# Nanobody edits against Finegoldia glutaredoxin

The target is glutaredoxin from Finegoldia: MFEINVYTTNDDPLYDKTIKCIKDVLGEEDFNTYVRVLNIAKNEVSKEFLLENKINCVPVVRCNNYLVVGYDPEKIEKYINKGFDEYMQSKK

Starting nanobody, numbered sequentially along its chain: QVQLQESGGGLVQAGGSLRLSCAVSGSSLIIREMGWYRQAPGKQREFVASIRRFGSTKYRDSVKGRFTISRDNAKNTVYLQMNSLKPEDTAVYYCNAKEKETFSSTRYLDYWGQGTQVTVSS

A model of the two together, with the target as the first chain:
């Protein structure tokens, strides 16, 4: 199953920009299909994932094995496209 | 230079089927959306169907359930399966592709093919 995880908090100042970037890449309909927003203040498993990867800030965009730490719109687009291509290849 | 090459048009009896293909060459950037438009003589070009890179589709109401758009991202190719064809589907069908102008741009460039004729006889 293909999904894109956005790790954030209640007052992440880069959250809106990150979401707008992902929506620009996917479009609204596909955003609703694939994107899950994970608030690490309310989700201990998501917080533990970041700590295990030695990540101490948000936002983090995760697609397959790719992580974008902080706001990097070029990497966000690159890894979403790459992750989706890998997913489609694996279904063959 | 980005180029679009349509194929698969032709003459078919009403109720028949055709499959259109459009291959995109020369693109250096990700093509976010591909689609089909059609134009009958003396009429404005009208939207038929589109598909985004990640799978969402849109259809003109009059073709829903009869036409299916699909896409192979690895080949930069879009397909239109046209079933239960009617004489009113007769038109030149044009392929369209939407590409970002640059990696950092919010602007899109539209590219168009030369068209392929679809004629549905009664």
């Amino acid at each position: 199953m293909f999904e894109i995880n956005v790790y954030t908090t209640n007052d992440d100042p880069l959250y809106d920009k990150t979401i707008k970037c992902i929506k620009d890449v996917l479009g609204e309909e596909d955003f609703n299909t694939y994107v899950r927003v994970l608030n690490i203040a309310k989700n201990e498993v998501s917080k533990e994932f970041l700590l295990e990867n030695k990540i101490n800030c948000v936002p983090v965009v995760r697609c397959n094995n790719y992580l974008v730490v902080g706001y990097d719109p070029e990497k966000i687009e690159k890894y979403i496209n790459k992750g989706f291509d890998e997913y489609m290849q694996s279904k063959k | 230079q980005v180029q679009l090459q349509e194929s698969g048009g032709g003459l078919v009896q009403a109720g028949g089927s055709l499959r259109l293909s459009c291959a995109v060459s020369g693109s250096s950037l990700i093509i976010r959306e591909m689609g089909w438009y059609r134009q009958a003589p003396g009429k404005q070009r009208e939207f038929v169907a589109s598909i985004r890179r990640f799978g969402s589709t849109k259809y003109r109401d009059s073709v829903k359930g009869r036409f299916t758009i699909s896409r192979d991202n690895a080949k930069n190719t879009v397909y239109l399966q046209m079933n239960s064809l009617k004489p009113e589907d007769t038109a030149v069908y044009y392929c369209n592709a939407k590409e970002k102008e640059t990696f950092s741009s919010t602007r899109y460039l539209d590219y168009w093919g030369q068209g392929t004729q679809v004629t549905v006889s009664s």

All structures and binding outcomes here are computed predictions, and none has been measured.

## Round 1

The binder's edits are arginine 32 to asparagine, arginine 53 to lysine, serine 56 to threonine and tyrosine 108 to phenylalanine. On the target, Arg32 (CDR1) forms a salt bridge with Glu77 and hydrogen-bonds to the Asp24 backbone. In CDR2, Arg53 engages target Asn81 and Asp85, while Ser56 hydrogen-bonds to target Asp30. Tyr108 (CDR3) grazes target Asp24.

This binder is predicted to stick worse than the baseline, the best design so far. No reliable pose emerges; the shorter replacements for arginine may miss their partners.

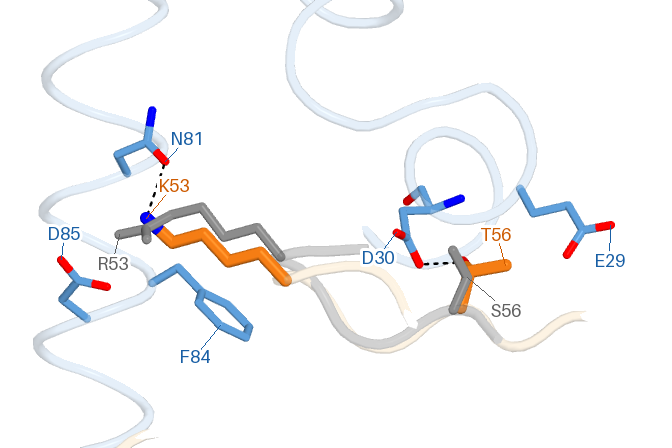
Arginine 53 to lysine and serine 56 to threonine near target Asp30, Asn81 and Asp85, with old side chains gray, new ones orange and target residues blue. Here and below, any dashes link polar atoms that lie close in one sampled model; the text counts only contacts that most of the models share.

## Round 2

This round changes arginine 52 to phenylalanine, glycine 55 to proline, serine 56 to aspartate and lysine 100 to arginine. Arg52 hydrogen-bonds to the target's Leu26 backbone, Gly55 and Ser56 meet target Asp30, and Lys100 pairs with target Glu77.

The modelled binder holds the target less firmly, and its placement is uncertain. Asp56 could repel the target's acids, and proline could distort CDR2.

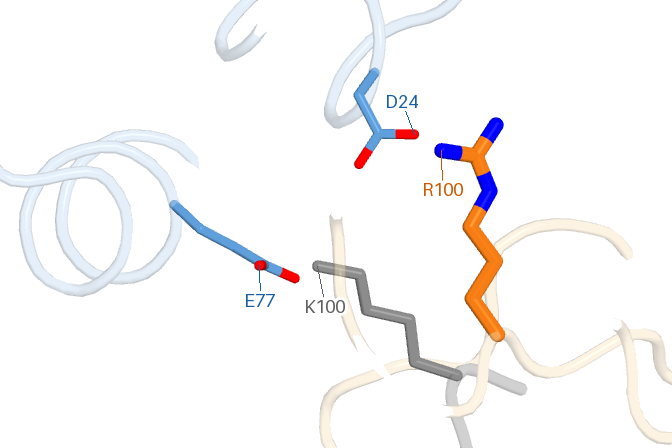
Lysine 100 to arginine, overlaid on the earlier pose, near target Asp24 and Glu77.

## Round 3

The edits are arginine 32 to tyrosine and phenylalanine 103 to tyrosine. Arg32 bonds to target Asp24 and Glu77; Phe103, in CDR3, brushes target Glu74 and Glu77.

Predicted affinity goes down. Without a dependable pose, neither tyrosine can be singled out.

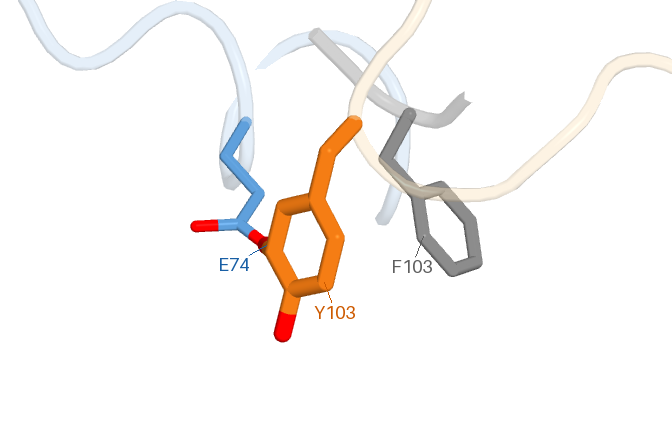
Phenylalanine 103 to tyrosine beside target Glu74.

## Round 4

Arginine 32 to glycine comes with phenylalanine 54 to methionine, threonine 57 to serine and tyrosine 108 to threonine. Arg32 bridges to target Glu77, and Phe54 nestles among target Val25, Leu26, Asp30, Ile80 and Phe84. Thr57 and Tyr108 skim target Glu29 and Asp24, respectively.

The model suggests the binder may well bind less avidly. Its position is unresolved, but flexible methionine plausibly fills this largely hydrophobic patch less well than a ring.

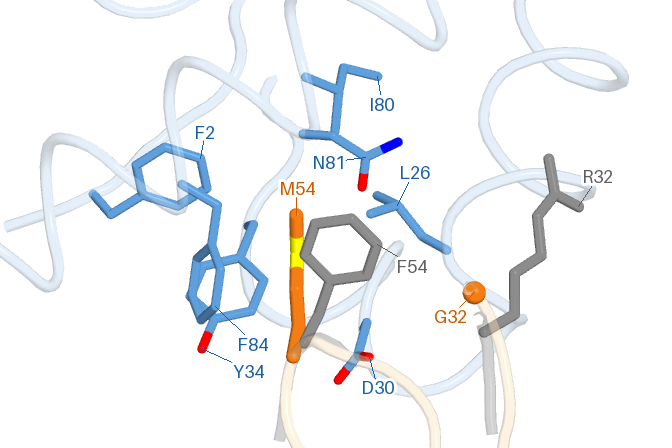
Phenylalanine 54 to methionine and arginine 32 to glycine near target Leu26, Ile80 and Phe84.

## Round 5

This round changes arginine 53 to glycine and phenylalanine 54 to asparagine. Arg53 bonds to target Asn81 and Asp85, and Phe54 occupies the hydrophobic patch.

The predicted effect is unfavorable for binding, and no convincing complex forms. Losing a salt bridge and a large nonpolar side chain together probably costs CDR2 its grip.

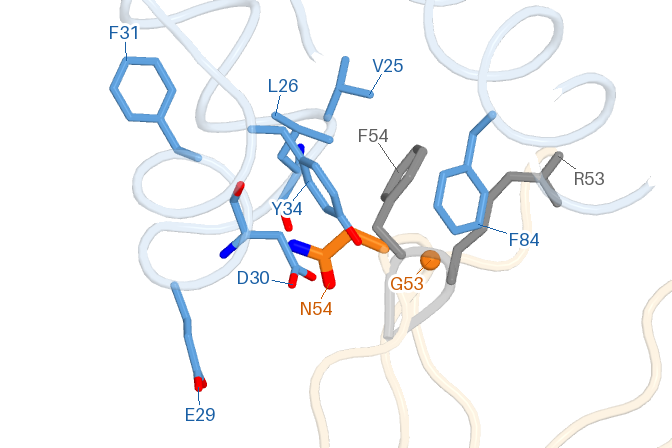
Phenylalanine 54 to asparagine and arginine 53 to glycine, overlaid on the earlier pose, near target Val25, Leu26 and Phe84.

## Round 6

The edits are arginine 32 to glutamine and tyrosine 108 to aspartate. Arg32 bonds to target Asp24 and Glu77, while Tyr108 only brushes target Asp24.

This binder is predicted to stick about as well as the baseline, which stays. Gln32 grazes target Val25, Asp108 makes no lasting contact, and binder Lys100 also loses its bridge to target Glu77. Those salt bridges seem dispensable here.

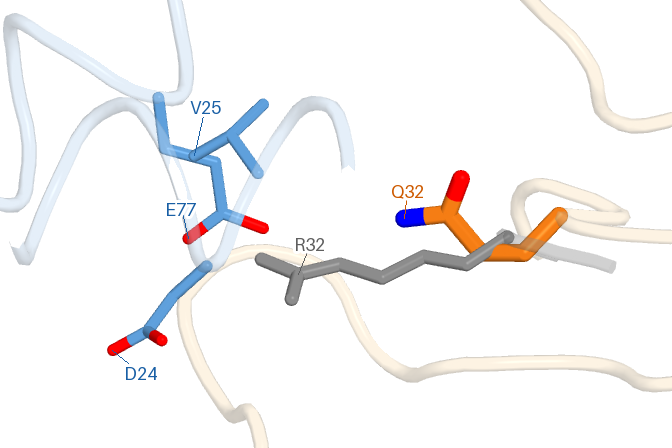
Arginine 32 to glutamine near target Asp24, Val25 and Glu77.

## Round 7

This round changes isoleucine 30 to valine, arginine 53 to lysine, serine 56 to glycine and phenylalanine 103 to isoleucine. Ile30 and Arg53 meet target Asn81, Arg53 also reaches target Asp85, Ser56 bonds to target Asp30, and Phe103 skims target Glu74 and Glu77.

The modelled binder holds on less firmly, with no trustworthy pose. Lysine keeps the charge but may not reproduce arginine's hydrogen bonds, and glycine lacks serine's hydroxyl.

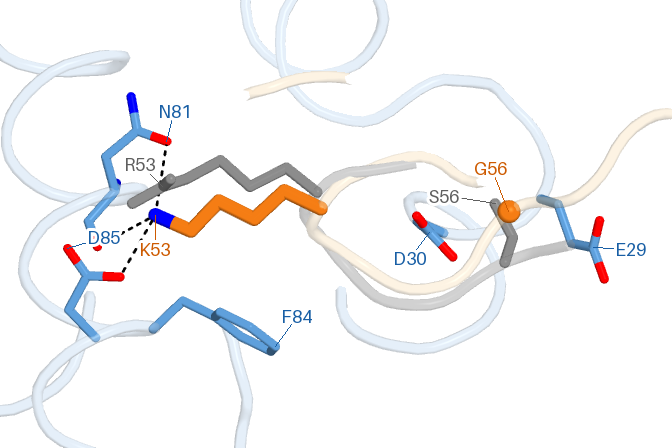
Arginine 53 to lysine and serine 56 to glycine near target Asp30, Asn81 and Asp85.

## Round 8

The edits are leucine 29 to serine and arginine 32 to tyrosine, both in CDR1. Leu29 has no stable target contact; Arg32 bonds to target Asp24 and Glu77.

Predicted affinity goes up sharply, and both edits enter the baseline. Tyr32 hydrogen-bonds to target Glu77 and Asn81 and rests against the latter. Binder Arg52 gains a bond to the target's Val25 backbone, and binder Phe103 settles against target Glu77.

A rigid ring with a polar tip appears to suit this helix face. However, round 3 also had Tyr32, so either Tyr103 hurt there or Ser29, though away from the target, helps here.

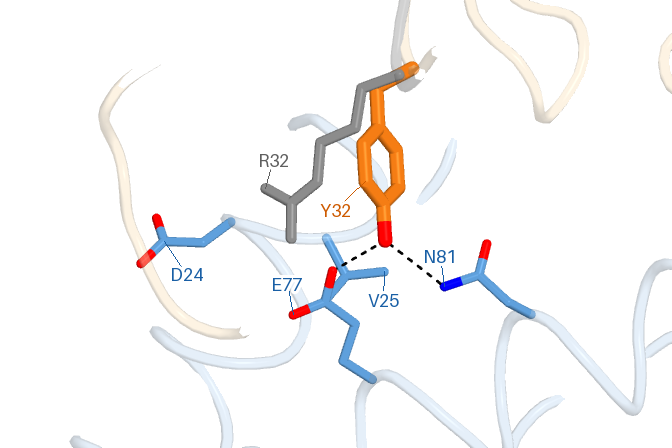
Arginine 32 to tyrosine near target Val25, Glu77 and Asn81.

## Round 9

This round changes isoleucine 31 to valine, glutamate 99 to leucine, phenylalanine 103 to isoleucine and serine 104 to glycine. Ile31 and Glu99 make no consistent target contact. Phe103 leans on target Glu74 and Glu77, and the Ser104 backbone bonds to the latter.

By prediction, the binder may well bind more avidly, and all four edits are kept. Ile103 additionally reaches target Lys78, while Gly104 preserves the backbone bond. Binder Arg52 now contacts target Gly27, and binder Lys100 and Thr106 engage target Asp24. CDR3 may fit more closely, and removing a negative charge could help against this acidic surface.

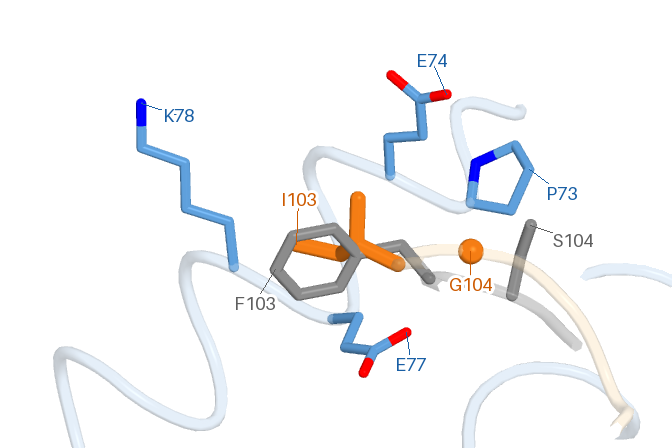
Phenylalanine 103 to isoleucine and serine 104 to glycine near target Glu74, Glu77 and Lys78.

## Round 10

The edits are threonine 57 to arginine, threonine 102 to asparagine and threonine 106 to serine. Thr57 brushes target Glu29, Thr102 has no lasting contact, and Thr106 rests on target Asp24.

The predicted effect is favorable for binding, and this becomes the baseline. The new residues make only glancing contacts: Arg57 with target Glu29, Asn102 with target Glu77, and Ser106 with target Lys20 and Asp24. Binder Arg53 gains packing against target Phe84, while binder Lys100 loses its bridge to target Asp24. Added positive charge may help, but the contacts give no clear explanation.

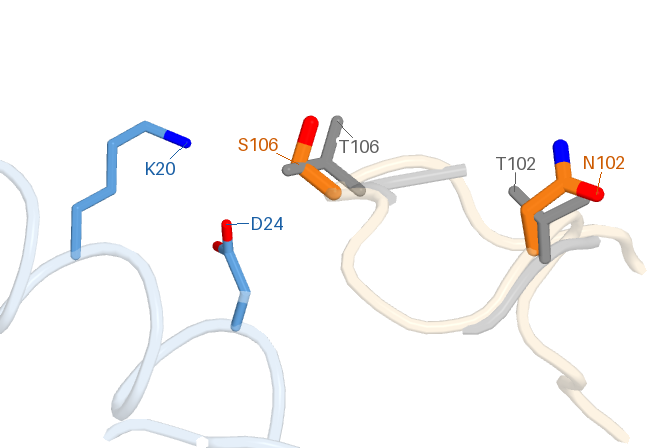
Threonine 106 to serine and threonine 102 to asparagine, with target Lys20 and Asp24.

## Round 11

This round changes arginine 53 to histidine, isoleucine 103 to valine and serine 106 to lysine. Arg53 engages target Asn81, Phe84 and Asp85; Ile103 lies along target Glu74, Glu77 and Lys78; Ser106 skims target Lys20 and Asp24.

This binder is predicted to stick far worse than the baseline and has no reliable pose. Histidine, shorter and mostly uncharged, probably cannot replace arginine's salt bridge.

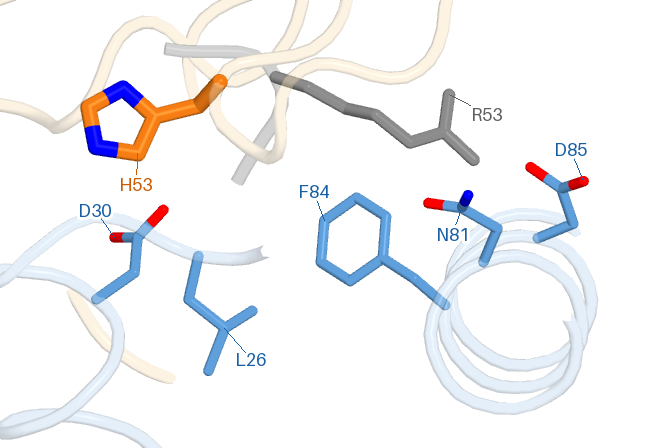
Arginine 53 to histidine near target Asn81, Phe84 and Asp85.

## Round 12

The edits are arginine 53 to tyrosine, at the contact with target Asn81, Phe84 and Asp85, and serine 106 to threonine, beside target Lys20 and Asp24.

The modelled binder holds on much less firmly, and its placement is unclear. Earlier baselines tolerated Thr106, so losing Arg53 is the likelier cause.

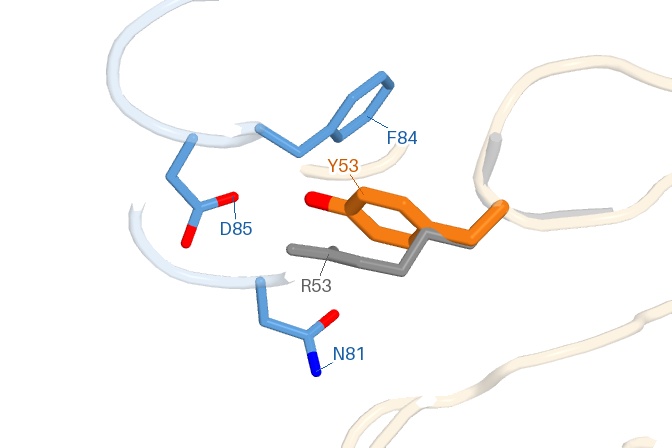
Arginine 53 to tyrosine, overlaid on the earlier pose, near target Asn81, Phe84 and Asp85.

## Round 13

Arginine 53 to asparagine comes with serine 56 to glycine and glycine 104 to histidine. The old residues bond to the target at Asn81 and Asp85, at Asp30, and at Glu77, respectively.

Predicted affinity drops steeply, with no credible pose. CDR2 probably loses polar anchors on both sides of its Phe54, and histidine may crowd CDR3.

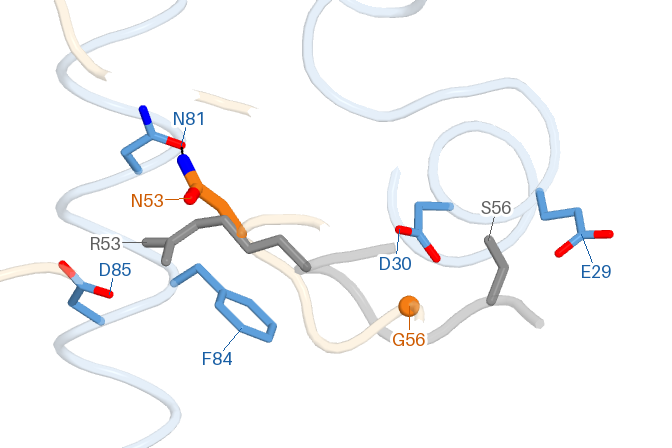
Arginine 53 to asparagine and serine 56 to glycine near target Asp30, Asn81 and Asp85.

## Round 14

This round changes isoleucine 30 to valine, arginine 53 to phenylalanine, asparagine 102 to aspartate and tyrosine 108 to aspartate. Ile30 rests on target Asn81, Arg53 bridges to target Asp85, and Asn102 grazes target Glu77. Tyr108 now lies against target Asp24 and bonds to its backbone.

The model suggests the binder may well bind far less avidly. The pose is uncertain, but removing a positive charge and adding two acids likely repels this surface.

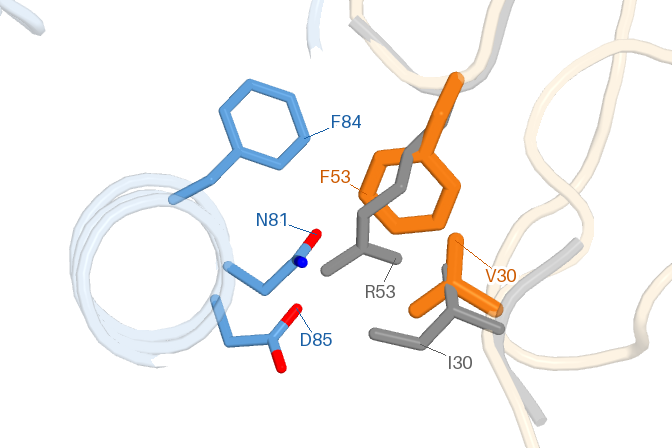
Arginine 53 to phenylalanine and isoleucine 30 to valine, overlaid on the earlier pose, near target Asn81, Phe84 and Asp85.

## Round 15

The edits are tyrosine 32 to phenylalanine, serine 56 to valine and tyrosine 108 to serine. Their original hydrogen-bond partners on the target are Glu77 and Asn81, Asp30, and Asp24, respectively.

The predicted effect is strongly unfavorable for binding, and no dependable complex emerges. Two hydroxyls vanish and the third is pulled back, which plausibly breaks bonds across all three loops.

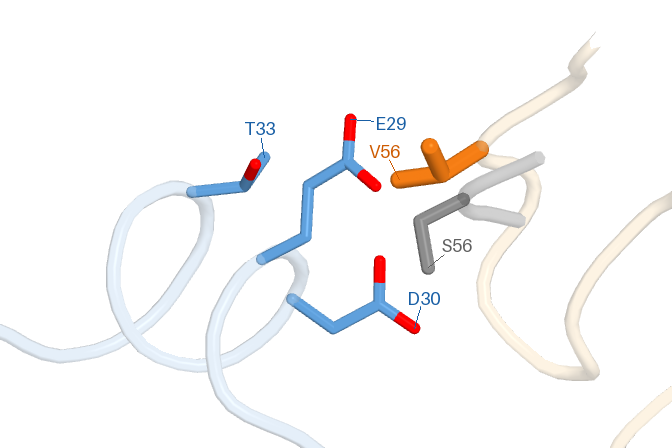
Serine 56 to valine near target Glu29, Asp30 and Thr33.

## Round 16

This round changes arginine 57 to threonine, isoleucine 103 to phenylalanine and glycine 104 to serine. Arg57 brushes target Glu29, Ile103 covers target Glu74, Glu77 and Lys78, and the Gly104 backbone bonds to target Glu77.

This binder is predicted to stick far worse than the baseline. Thr57 still grazes target Glu29, but Phe103 keeps only target Glu74, Ser104 loses the backbone bond, and binder Arg53 leaves target Phe84. The round 8 baseline tolerated all three residues, so their fit probably depends on the edits made since.

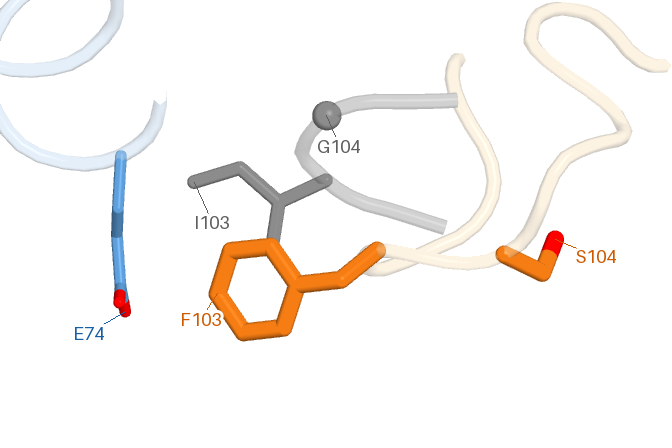
Isoleucine 103 to phenylalanine and glycine 104 to serine near target Glu74, with the old binder overlaid on the new pose.

## The resulting design

The best design comes from round 10, carries the edits of rounds 8, 9 and 10, and is predicted to bind far better than the start: QVQLQESGGGLVQAGGSLRLSCAVSGSSSIVYEMGWYRQAPGKQREFVASIRRFGSRKYRDSVKGRFTISRDNAKNTVYLQMNSLKPEDTAVYYCNAKLKENIGSSRYLDYWGQGTQVTVSS

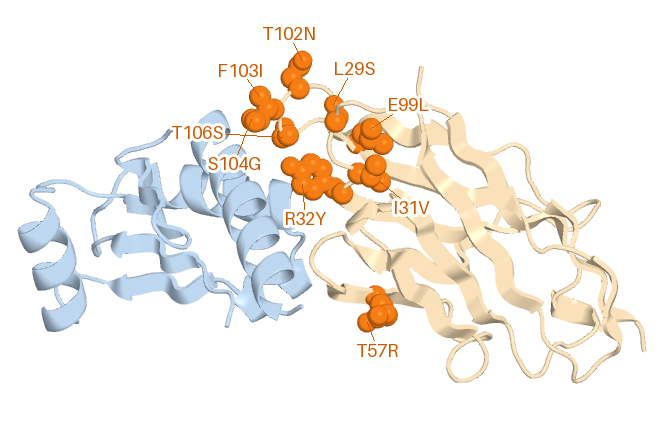
The final complex, with the target pale blue, the binder pale orange and side chains that differ from the start as orange spheres.

## What this target wants

The predictions favor a hydrophobic anchor surrounded by hydrogen-bond donors and positive charge, though no edit was tested alone. In the binder's CDR2, that means aromatic Phe54 against target Val25, Leu26, Ile80 and Phe84, long cationic Arg53 reaching target Asn81 and Asp85, and small polar Ser56 bonding to target Asp30.

In CDR1, they favor Tyr32, whose ring and hydroxyl engage target Val25, Glu77 and Asn81. In CDR3, they favor aliphatic Ile103 along target Glu74, Glu77 and Lys78, compact Gly104 and cationic Lys100 at target Glu77, and Tyr108 at target Asp24.

Avoid replacing binder Arg53, even with lysine, or Phe54 or Ser56: every variant that does so has weaker predicted binding. Be wary, too, of removing the tyrosine hydroxyls or adding acids opposite the target's own.